Target sequence, DNA starvation/stationary phase protection protein from Hyphomicrobium sp.: MASKKSAKATNEIAEKLGVVLASTYAVQLKIQNFHWNVRGMNFIQLHDLFEKLYEDVDQAVDDIAERIRALGPATPGGLAVFSKLSEIKDAPATPPSEKGMIEHLFKDYEAMRDLCDDVAKAAEDAEDIVTTDLMTQRSAAHQKYGWFLRAHLE

Starting binder, a 69-residue minibinder: GLAEYFEDPDNLAPYYGIVRERMTPEERARLEELYDRVFTGGNEESNRAFEEMLELLRRKAREVAAAAQ

Predicted complex (target, then binder):
């Protein structure tokens, strides 16, 4: 028997992916906010880095949303819903320094890595191979790109 | 020792800037190529480029550390 999923287990995985989706969207919005507002001696370098990070998470939100639909439940959406579900806080009201922006995003990327690891474990326990693979890939991406954020801290 | 220390990517990351400044133009060109592939490749190519980039940085970090002794 290849894969066994109960309706309850499938709904629980979809709910966990909803948290990942909202959190990924919150990270995307924070990256975009920082991309608009970055100033300083490293402007060009950081503006480019933030754009590249934005593009990765932009593709990720589509992948996660499509996986939720593939499991059956409607994909959650909307600012109020995402704010409630997300484990990632908004950008500060006052734009941080270059270093502050990197520190905020690095902590977010660590949090996203851990969240994706937790969901991958839950999906593995539910024998949801496709979700396990997606979350493993997202965890690895947050670790890999988080490395570049760390590399810009001194 | 320092060689084992740099095997952990998290230990290597803070040295990225210093190591890059000590690279030859050829080494920097390779680093830039790998950087671009990390962000533009598919998952497998991106992961491979990242690992190659870490190894390039490790080798240079070890050279810099050895010269300081």
């Amino acid at each position: 028997m290849a894969s066994k999923k109960s309706a309850k287990a499938t709904n629980e995985i979809a709910e966990k992916l909803g948290v990942v989706l909202a959190s990924t969207y919150a990270v995307q919005l924070k990256i975009q906010n920082f991309h608009w507002n970055v100033r300083g001696m490293n402007f060009i370098q950081l503006h480019d880095l933030f754009e590249k990070l934005y593009e990765d998470v932009d593709q990720a939100v589509d992948d996660i949303a499509e996986r939720i639909r593939a499991l059956g439940p409607a994909t959650p959406g909307g600012l109020a819903v995402f704010s409630k579900l997300s484990e990632i806080k908004d950008a500060p009201a006052t734009p941080p320094s270059e270093k502050g922006m990197i520190e905020h995003l690095f902590k977010d990327y660590e949090a996203m890595r851990d969240l994706c690891d937790d969901v991958a474990k839950a999906a593995e326990d539910a024998e949801d191979i496709v979700t396990t693979d997606l979350m493993t890939q997202r965890s690895a991406a947050h670790q890999k790109y988080g490395w570049f954020l760390r590399a810009h801290l001194e | 020792g320092l060689a084992e220390y740099f095997e952990d990517p998290d230990n290597l990351a803070p040295y990225y800037g210093i190591v890059r400044e000590r690279m030859t133009p050829e080494e920097r060109a390779r680093l830039e190529e790998l950087y671009d592939r990390v962000f533009t490749g598919g998952n497998e190519e991106s992961n491979r480029a990242f690992e190659e980039m870490l190894e390039l940085l490790r080798r240079k970090a070890r050279e810099v550390a050895a010269a300081a002794q």

The site is an almost entirely helical surface of the target. It runs from Gln137 to Glu154, including the aromatic residues Tyr145, Trp147 and Phe148 and the basic residues Arg138, Lys144 and Arg150, and extends to Asp48, Leu49 and Lys52 nearby. The binder meets it with helices 2, 3 and 4. All structures are computed, and each effect comes from comparing predicted interfaces rather than from measurement. Every mutant is made from, and compared with, the parent sequence, meaning the best design up to that point.

## Mutant 1: Met53Phe

Met53Phe, in binder helix 4, is predicted to improve binding. Both side chains lie against the target's Trp147 and Phe148, but a flat, rigid ring may fit these aromatic neighbours better than flexible methionine does. Binder Phe39 also gains a contact with target Leu49. The mutation is carried forward.

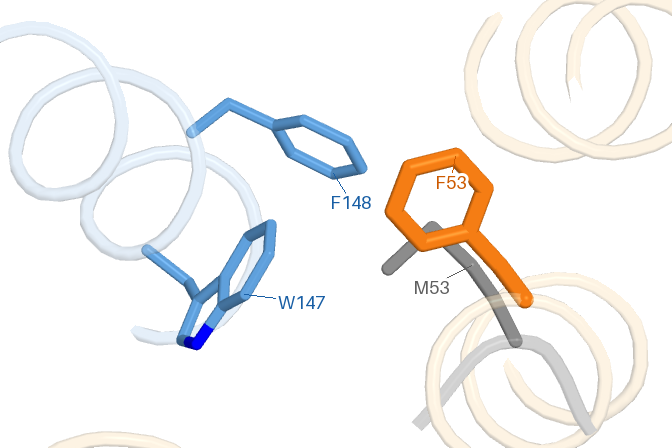
Met53Phe beside target Trp147 and Phe148, with the old side chain in gray, the new one in orange and target residues in blue. In every panel, a dashed line is a polar contact in that particular model; a bond that most other predictions lack is treated as absent in the text.

## Mutant 2: Tyr35Lys, Asn47Glu, Phe50Glu

With Tyr35Lys, Asn47Glu and Phe50Glu, predicted affinity falls sharply, and no reliable complex is modelled. In the parent, Tyr35 of helix 3 rests on target Lys52 and Phe148. In helix 4, Asn47 hydrogen-bonds to target Lys144, and Phe50 touches Lys144, Trp147 and Phe148. Replacing two interfacial rings with charges probably costs much of the nonpolar contact. The mutant is discarded.

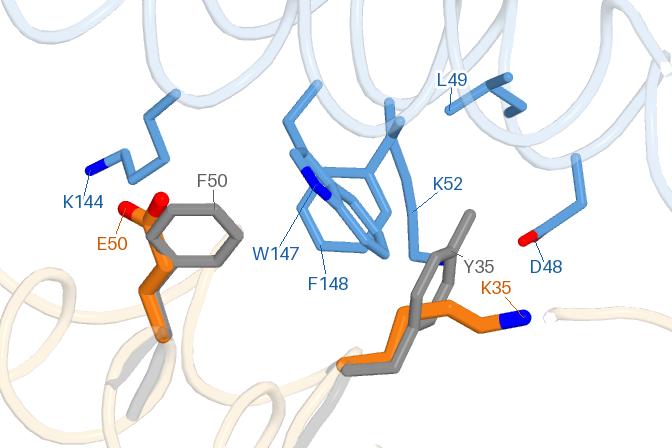
Phe50Glu and Tyr35Lys, overlaid on the parent's pose, near target Lys52, Lys144, Trp147 and Phe148.

## Mutant 3: Val38Ile, Asn43Tyr, Asn47Asp

Combining Val38Ile, Asn43Tyr and Asn47Asp increases predicted affinity. In helix 3, Ile38 keeps valine's contacts with target Lys144 and Phe148 and its backbone hydrogen bond to Tyr145, though it no longer nestles against that tyrosine. In helix 4, Tyr43 trades a hydrogen bond to target Gln137 for packing against it, and reaches Arg138 with a new hydrogen bond. Asp47 turns the hydrogen bond to target Lys144 into a salt bridge. Longer reach and charge pairing could both help, but their shares are unknown. All three mutations enter the parent sequence.

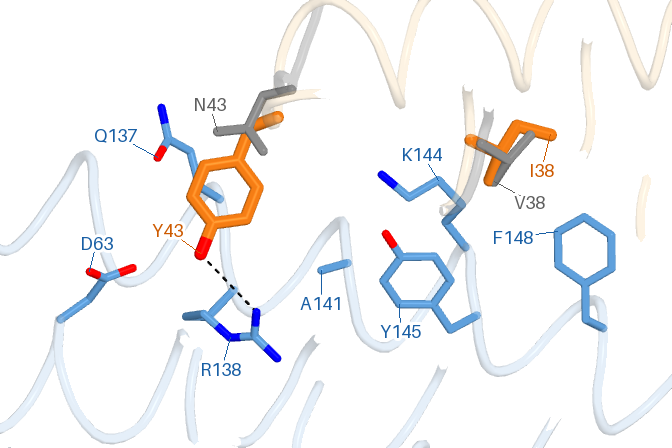
Val38Ile and Asn43Tyr with target Gln137, Arg138, Lys144, Tyr145 and Phe148.

## Mutant 4: Phe39Glu, Phe50Leu, Leu57Arg

Phe39Glu, Phe50Leu and Leu57Arg together are predicted to impair binding severely, leaving the binder's placement uncertain. The parent's Phe39, in helix 3, sits among target Leu49, Lys52, Tyr145 and Phe148, while Phe50 and Leu57 of helix 4 both touch target Trp147. Two of these nonpolar positions become charged and the third loses its ring, which plausibly undermines the hydrophobic centre. The parent stands.

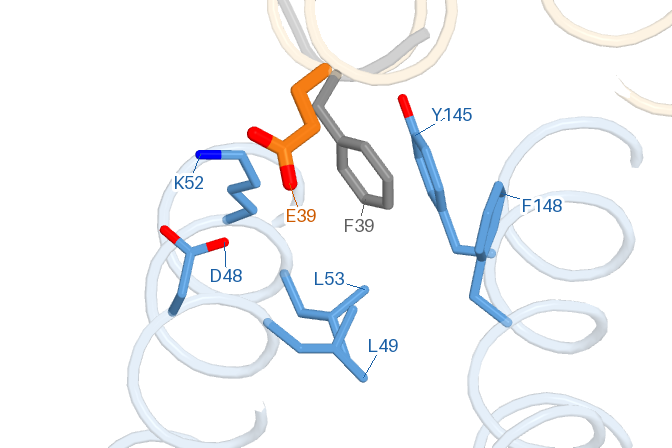
Phe39Glu, superimposed on the parent's pose, among target Leu49, Lys52, Tyr145 and Phe148.

## Mutant 5: Leu12Phe, Pro14Gly, Tyr16His, Asp47Tyr

For Leu12Phe, Pro14Gly, Tyr16His and Asp47Tyr, predicted affinity drops steeply, and the model settles on no dependable arrangement. In the parent's helix 2, Leu12 grazes target Trp147, Pro14 meets Glu154, and Tyr16 covers Trp147 and Ala151. Glycine may loosen this helix, histidine offers less nonpolar surface, and tyrosine cannot form Asp47's salt bridge to target Lys144. None is retained.

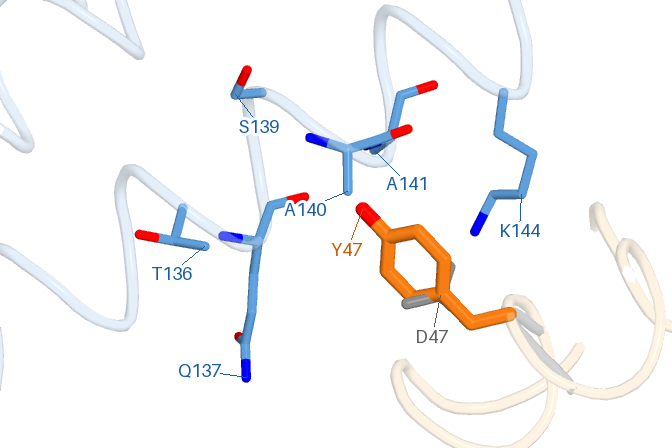
Asp47Tyr, placed on the parent's pose, near target Gln137, Ala140, Ala141 and Lys144.

## Mutant 6: Pro9Leu

Pro9Leu, in helix 2, lowers predicted affinity. Leucine preserves the backbone hydrogen bond to target Trp147 and adds side-chain contact with it. Binder Leu12 also settles against Trp147, and binder Asp10 regains the packing and salt bridge with target Arg150 seen in the starting design. These gains do not explain the result; proline's rigidity near the start of the helix may matter more. Pro9 stays.

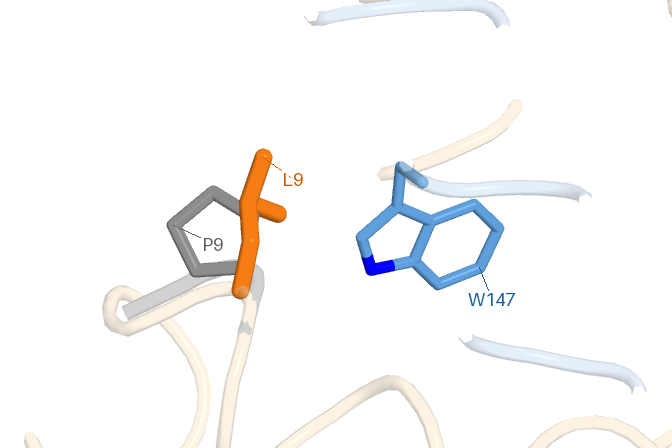
Pro9Leu next to target Trp147.

## Mutant 7: Glu33Ser

Glu33Ser leaves predicted affinity essentially unchanged. This helix 3 position has no consistent contact with the target as either residue. A hydrogen bond appears between binder Tyr35 and target Asp48, without evident benefit, and the mutation is not adopted.

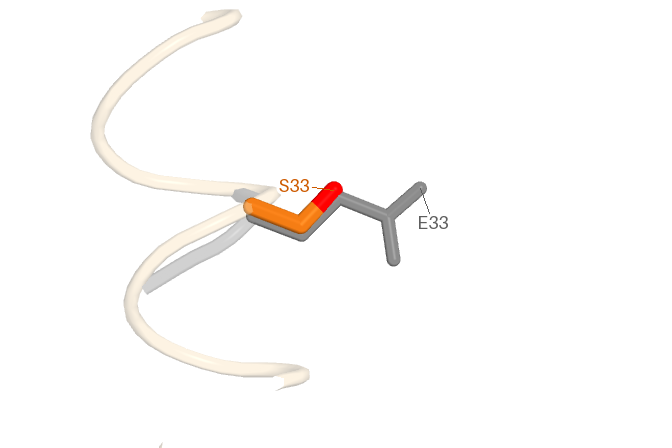
Glu33Ser, with no target residue near enough to be drawn.

## Mutant 8: Pro9Ala, Phe39Asp, Tyr43Val, Phe50Tyr

The set Pro9Ala, Phe39Asp, Tyr43Val and Phe50Tyr brings a large decrease in predicted affinity, with no trustworthy docking. Aspartate puts a short, charged group where binder Phe39 meets target Leu49, Tyr145 and Phe148. Valine cannot make Tyr43's hydrogen bond to target Arg138, position 50 acquires a hydroxyl in a largely nonpolar setting, and position 9 loses its rigidity. Any of these could contribute, and the parent is kept.

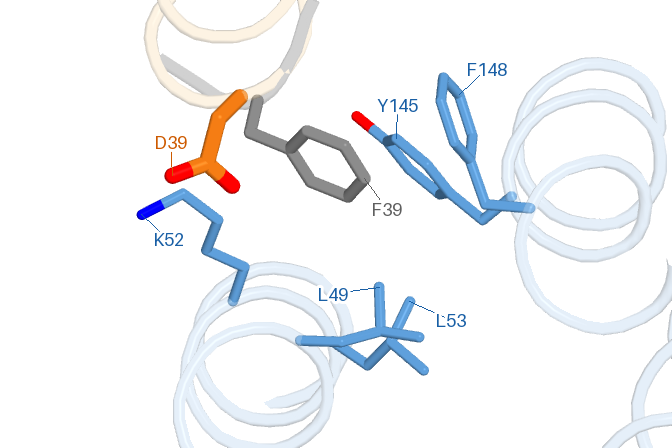
Phe39Asp, overlaid on the parent's pose, facing target Leu49, Lys52, Tyr145 and Phe148.

## Mutant 9: Tyr16Phe, Tyr35Asp, Phe39Leu

When Tyr16Phe, Tyr35Asp and Phe39Leu are combined, predicted affinity falls markedly and the binding mode becomes unclear. Binder position 16 loses only a hydroxyl, but positions 35 and 39 both lose rings that lie against target Lys52 and Phe148. Those larger changes are the likelier cause, although none is isolated here. The mutant is set aside.

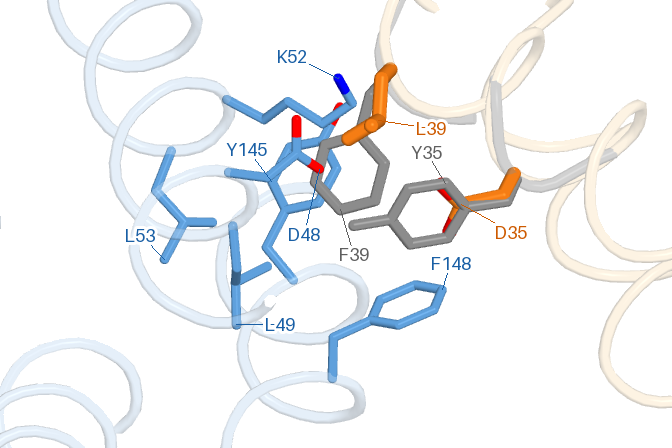
Phe39Leu and Tyr35Asp, mapped onto the parent's pose, near target Leu49, Lys52, Tyr145 and Phe148.

## Mutant 10: Phe39Asn

Phe39Asn alone is predicted to impair binding greatly. Asparagine still touches target Lys52 and forms a hydrogen bond to Tyr145, but loses the ring's packing against Leu49, Tyr145 and Phe148. Binder Ile38 also loses its backbone hydrogen bond to target Tyr145. A small polar group apparently cannot substitute for filling this hydrophobic recess, which fits the losses in the mutants carrying glutamate, aspartate or leucine here. Phe39 is retained.

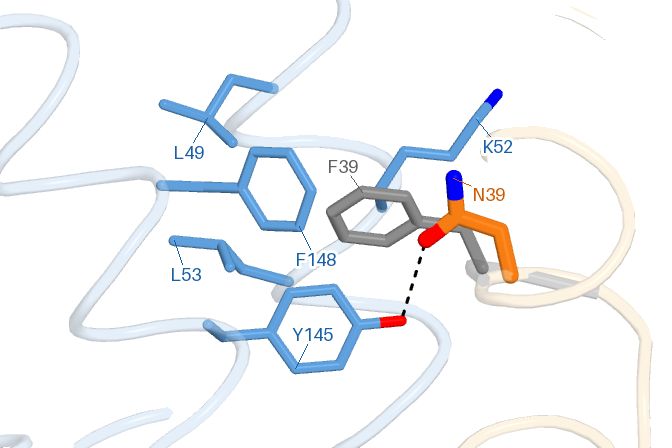
Phe39Asn among target Leu49, Lys52, Leu53, Tyr145 and Phe148.

## Mutant 11: Pro14Lys, Tyr35Ile, Ser46Asp

With Pro14Lys, Tyr35Ile and Ser46Asp, predicted affinity decreases substantially. Lys14 only brushes target Glu154, against which proline rested. Ile35 keeps contact with target Phe148 but loses Lys52. In helix 4, Asp46 replaces serine's hydrogen bond to target Lys144 with a salt bridge. That pairing does not rescue the mutant, perhaps because binder Asp47 already engages the same lysine, or because too much packing is lost. The parent is unchanged.

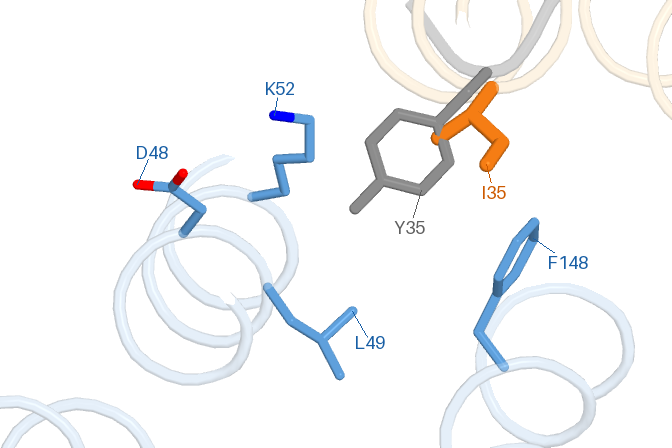
Tyr35Ile beside target Asp48, Leu49, Lys52 and Phe148.

## Mutant 12: Pro9Lys, Tyr16Glu, Tyr43Gln, Asp47Glu

Pro9Lys, Tyr16Glu, Tyr43Gln and Asp47Glu cause a steep fall in predicted affinity, and the binder cannot be positioned with confidence. Two charges arrive at helix 2 positions bordering target Trp147, and the ring lying against target Gln137 is removed. Glu47 keeps its charge but may be too long for the same pairing with target Lys144. All four are dropped.

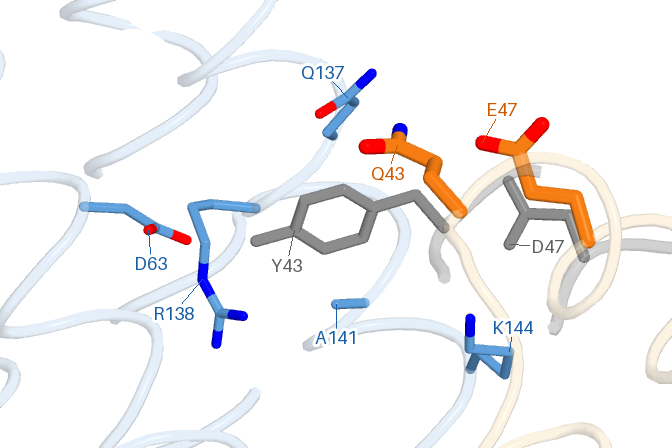
Tyr43Gln and Asp47Glu, superimposed on the parent's pose, near target Gln137, Arg138 and Lys144.

## Mutant 13: Pro9Ser, Asp47Asn, Phe53Leu

Together, Pro9Ser, Asp47Asn and Phe53Leu are predicted to impair binding considerably. Ser9 keeps the backbone hydrogen bond to target Trp147, and binder Leu53 still touches Trp147 and Phe148. The salt bridge to target Lys144 reverts to a hydrogen bond, and binder Tyr43 loses its bond to Arg138. Weaker polar links, a smaller side chain at 53 and the missing proline may add up. The mutant is not pursued.

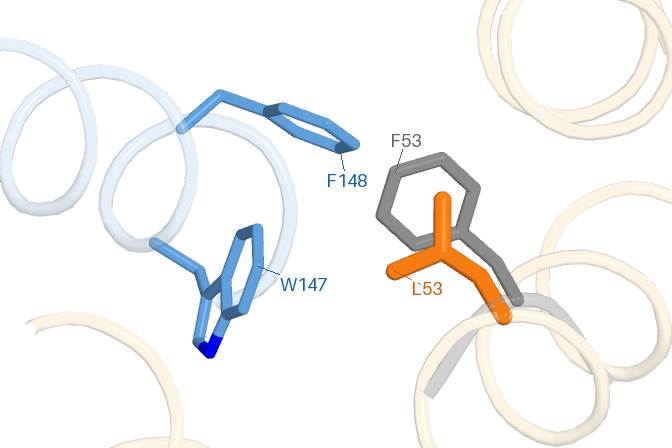
Phe53Leu against target Trp147 and Phe148.

## Mutant 14: Pro14Lys, Tyr43Glu, Phe50Ile

For Pro14Lys, Tyr43Glu and Phe50Ile, predicted affinity is far lower, and no convincing complex emerges. Branched isoleucine probably cannot span target Lys144, Trp147 and Phe148 as Phe50 does. Glutamate could in principle pair with target Arg138, but lacks tyrosine's broad face for Gln137. The part played by Lys14, near target Glu154, is unresolved. The parent remains.

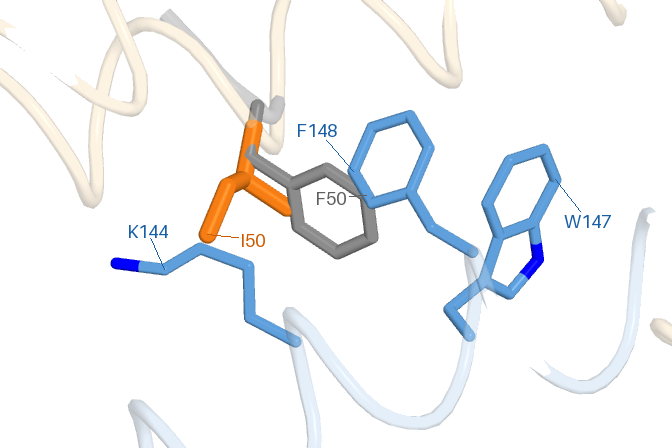
Phe50Ile, placed on the parent's pose, beside target Lys144, Trp147 and Phe148.

## Mutant 15: Val64Ile

Predicted affinity holds about level with Val64Ile. Neither residue, late in helix 4, engages the target consistently, so the added carbon presumably has little to act on. Valine is kept.

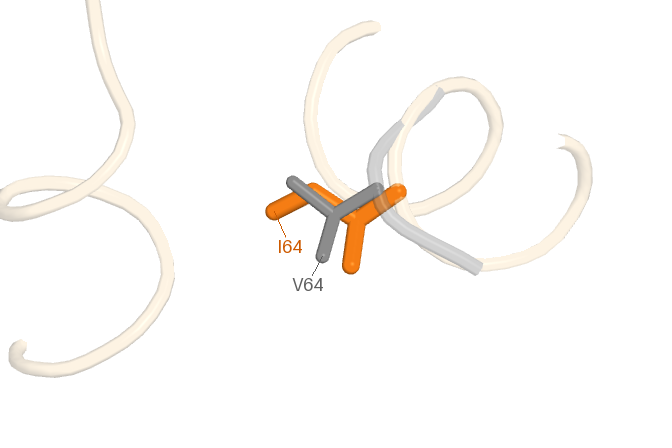
Val64Ile, with no target residue within drawing range.

## Mutant 16: Pro14Lys, Arg20Lys, Arg28Trp, Leu31Phe

With Pro14Lys, Arg20Lys, Arg28Trp and Leu31Phe, predicted affinity rises. In helix 2, Lys14 has only glancing contact with target Glu154, and Lys20 now skims target Gln45. Positions 28 and 31, in helix 3, make no lasting target contact before or after. Binder Asp10 recovers its packing and salt bridge with target Arg150, but it also did so in mutant 6, so the contacts explain little. An indirect effect on the binder's helices is possible. Lys14 is evidently tolerated here, which points toward the other mutations in mutants 11 and 14. All four changes are carried forward.

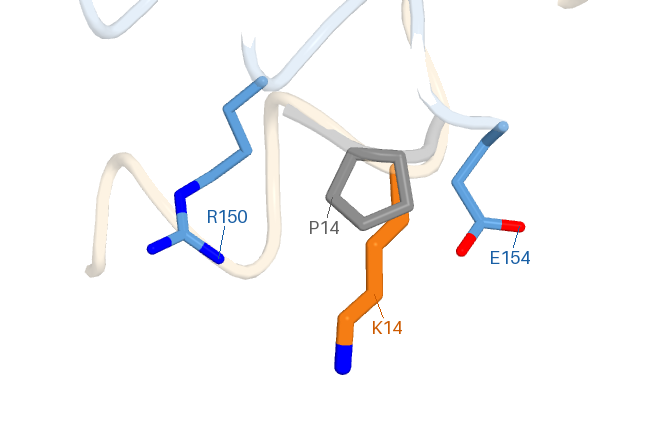
Pro14Lys near target Arg150 and Glu154.

## Mutant 17: Lys14Glu, Tyr35Ile, Phe39Leu, Phe50Gln

Lys14Glu, Tyr35Ile, Phe39Leu and Phe50Gln reduce predicted affinity drastically, leaving no well-defined binding mode. Three binder rings surrounding target Phe148 disappear at once, a likely source of the loss. Glu14 may also be repelled by target Glu154. The mutant is discarded.

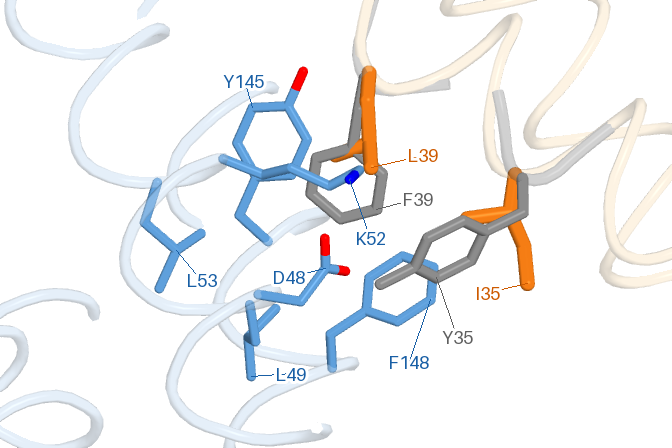
Phe39Leu and Tyr35Ile, overlaid on the parent's pose, near target Leu49, Lys52, Tyr145 and Phe148.

## Mutant 18: Pro9Ser, Asp10Pro, Tyr16Phe, Leu54Val

The combination of Pro9Ser, Asp10Pro, Tyr16Phe and Leu54Val is predicted to impair binding heavily, and its placement is unreliable. Proline at 10 cannot form the salt bridge to target Arg150 and may distort helix 2. The other three positions all border target Trp147 in the parent, and the shorter Val54 of helix 4 may no longer reach it. The parent sequence is retained.

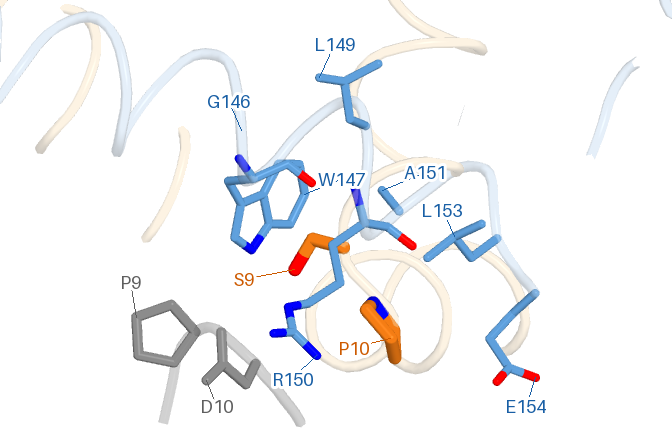
Pro9Ser and Asp10Pro, mapped onto the parent's pose, near target Trp147, Arg150, Ala151 and Glu154.

## Final design

The best design overall is mutant 16: GLAEYFEDPDNLAKYYGIVKERMTPEEWARFEELYDRIFTGGYEESDRAFEEFLELLRRKAREVAAAAQ

It carries Pro14Lys, Arg20Lys, Arg28Trp, Leu31Phe, Val38Ile, Asn43Tyr, Asn47Asp and Met53Phe. Its predicted affinity is far above that of the starting binder, and its interface is modelled with confidence.

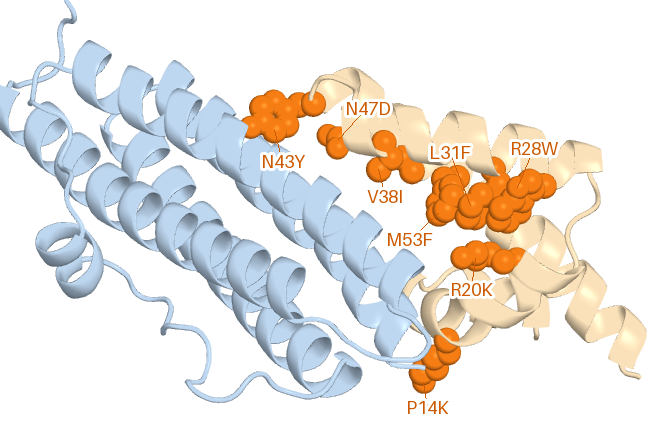
The final complex, with the target in pale blue, the binder in pale orange and side chains that differ from the start as orange spheres.

The predictions favor a broad nonpolar surface around target Trp147 and Phe148. Binder Tyr35, Ile38 and Phe39 meet Phe148; Ala13, Tyr16, Leu54 and Leu57 meet Trp147; and Phe50 and Phe53 bridge the two. Single mutations support phenylalanine at 39 and 53, and proline at 9, whose backbone hydrogen-bonds to Trp147. Rings at 16, 35 and 50 also appear preferred, though they were changed only in combinations.

At the rim, the predictions favor partners for the target's basic residues: binder Asp10 for Arg150, Tyr43 for Arg138, and Ser46 with Asp47 for Lys144. They disfavor charged, polar or smaller replacements for the central rings, and an added salt bridge or hydrogen bond does not make up for lost packing in the mutants that try both at once. Conservative or small substitutions at the noncontacting positions 33 and 64 make little predicted difference.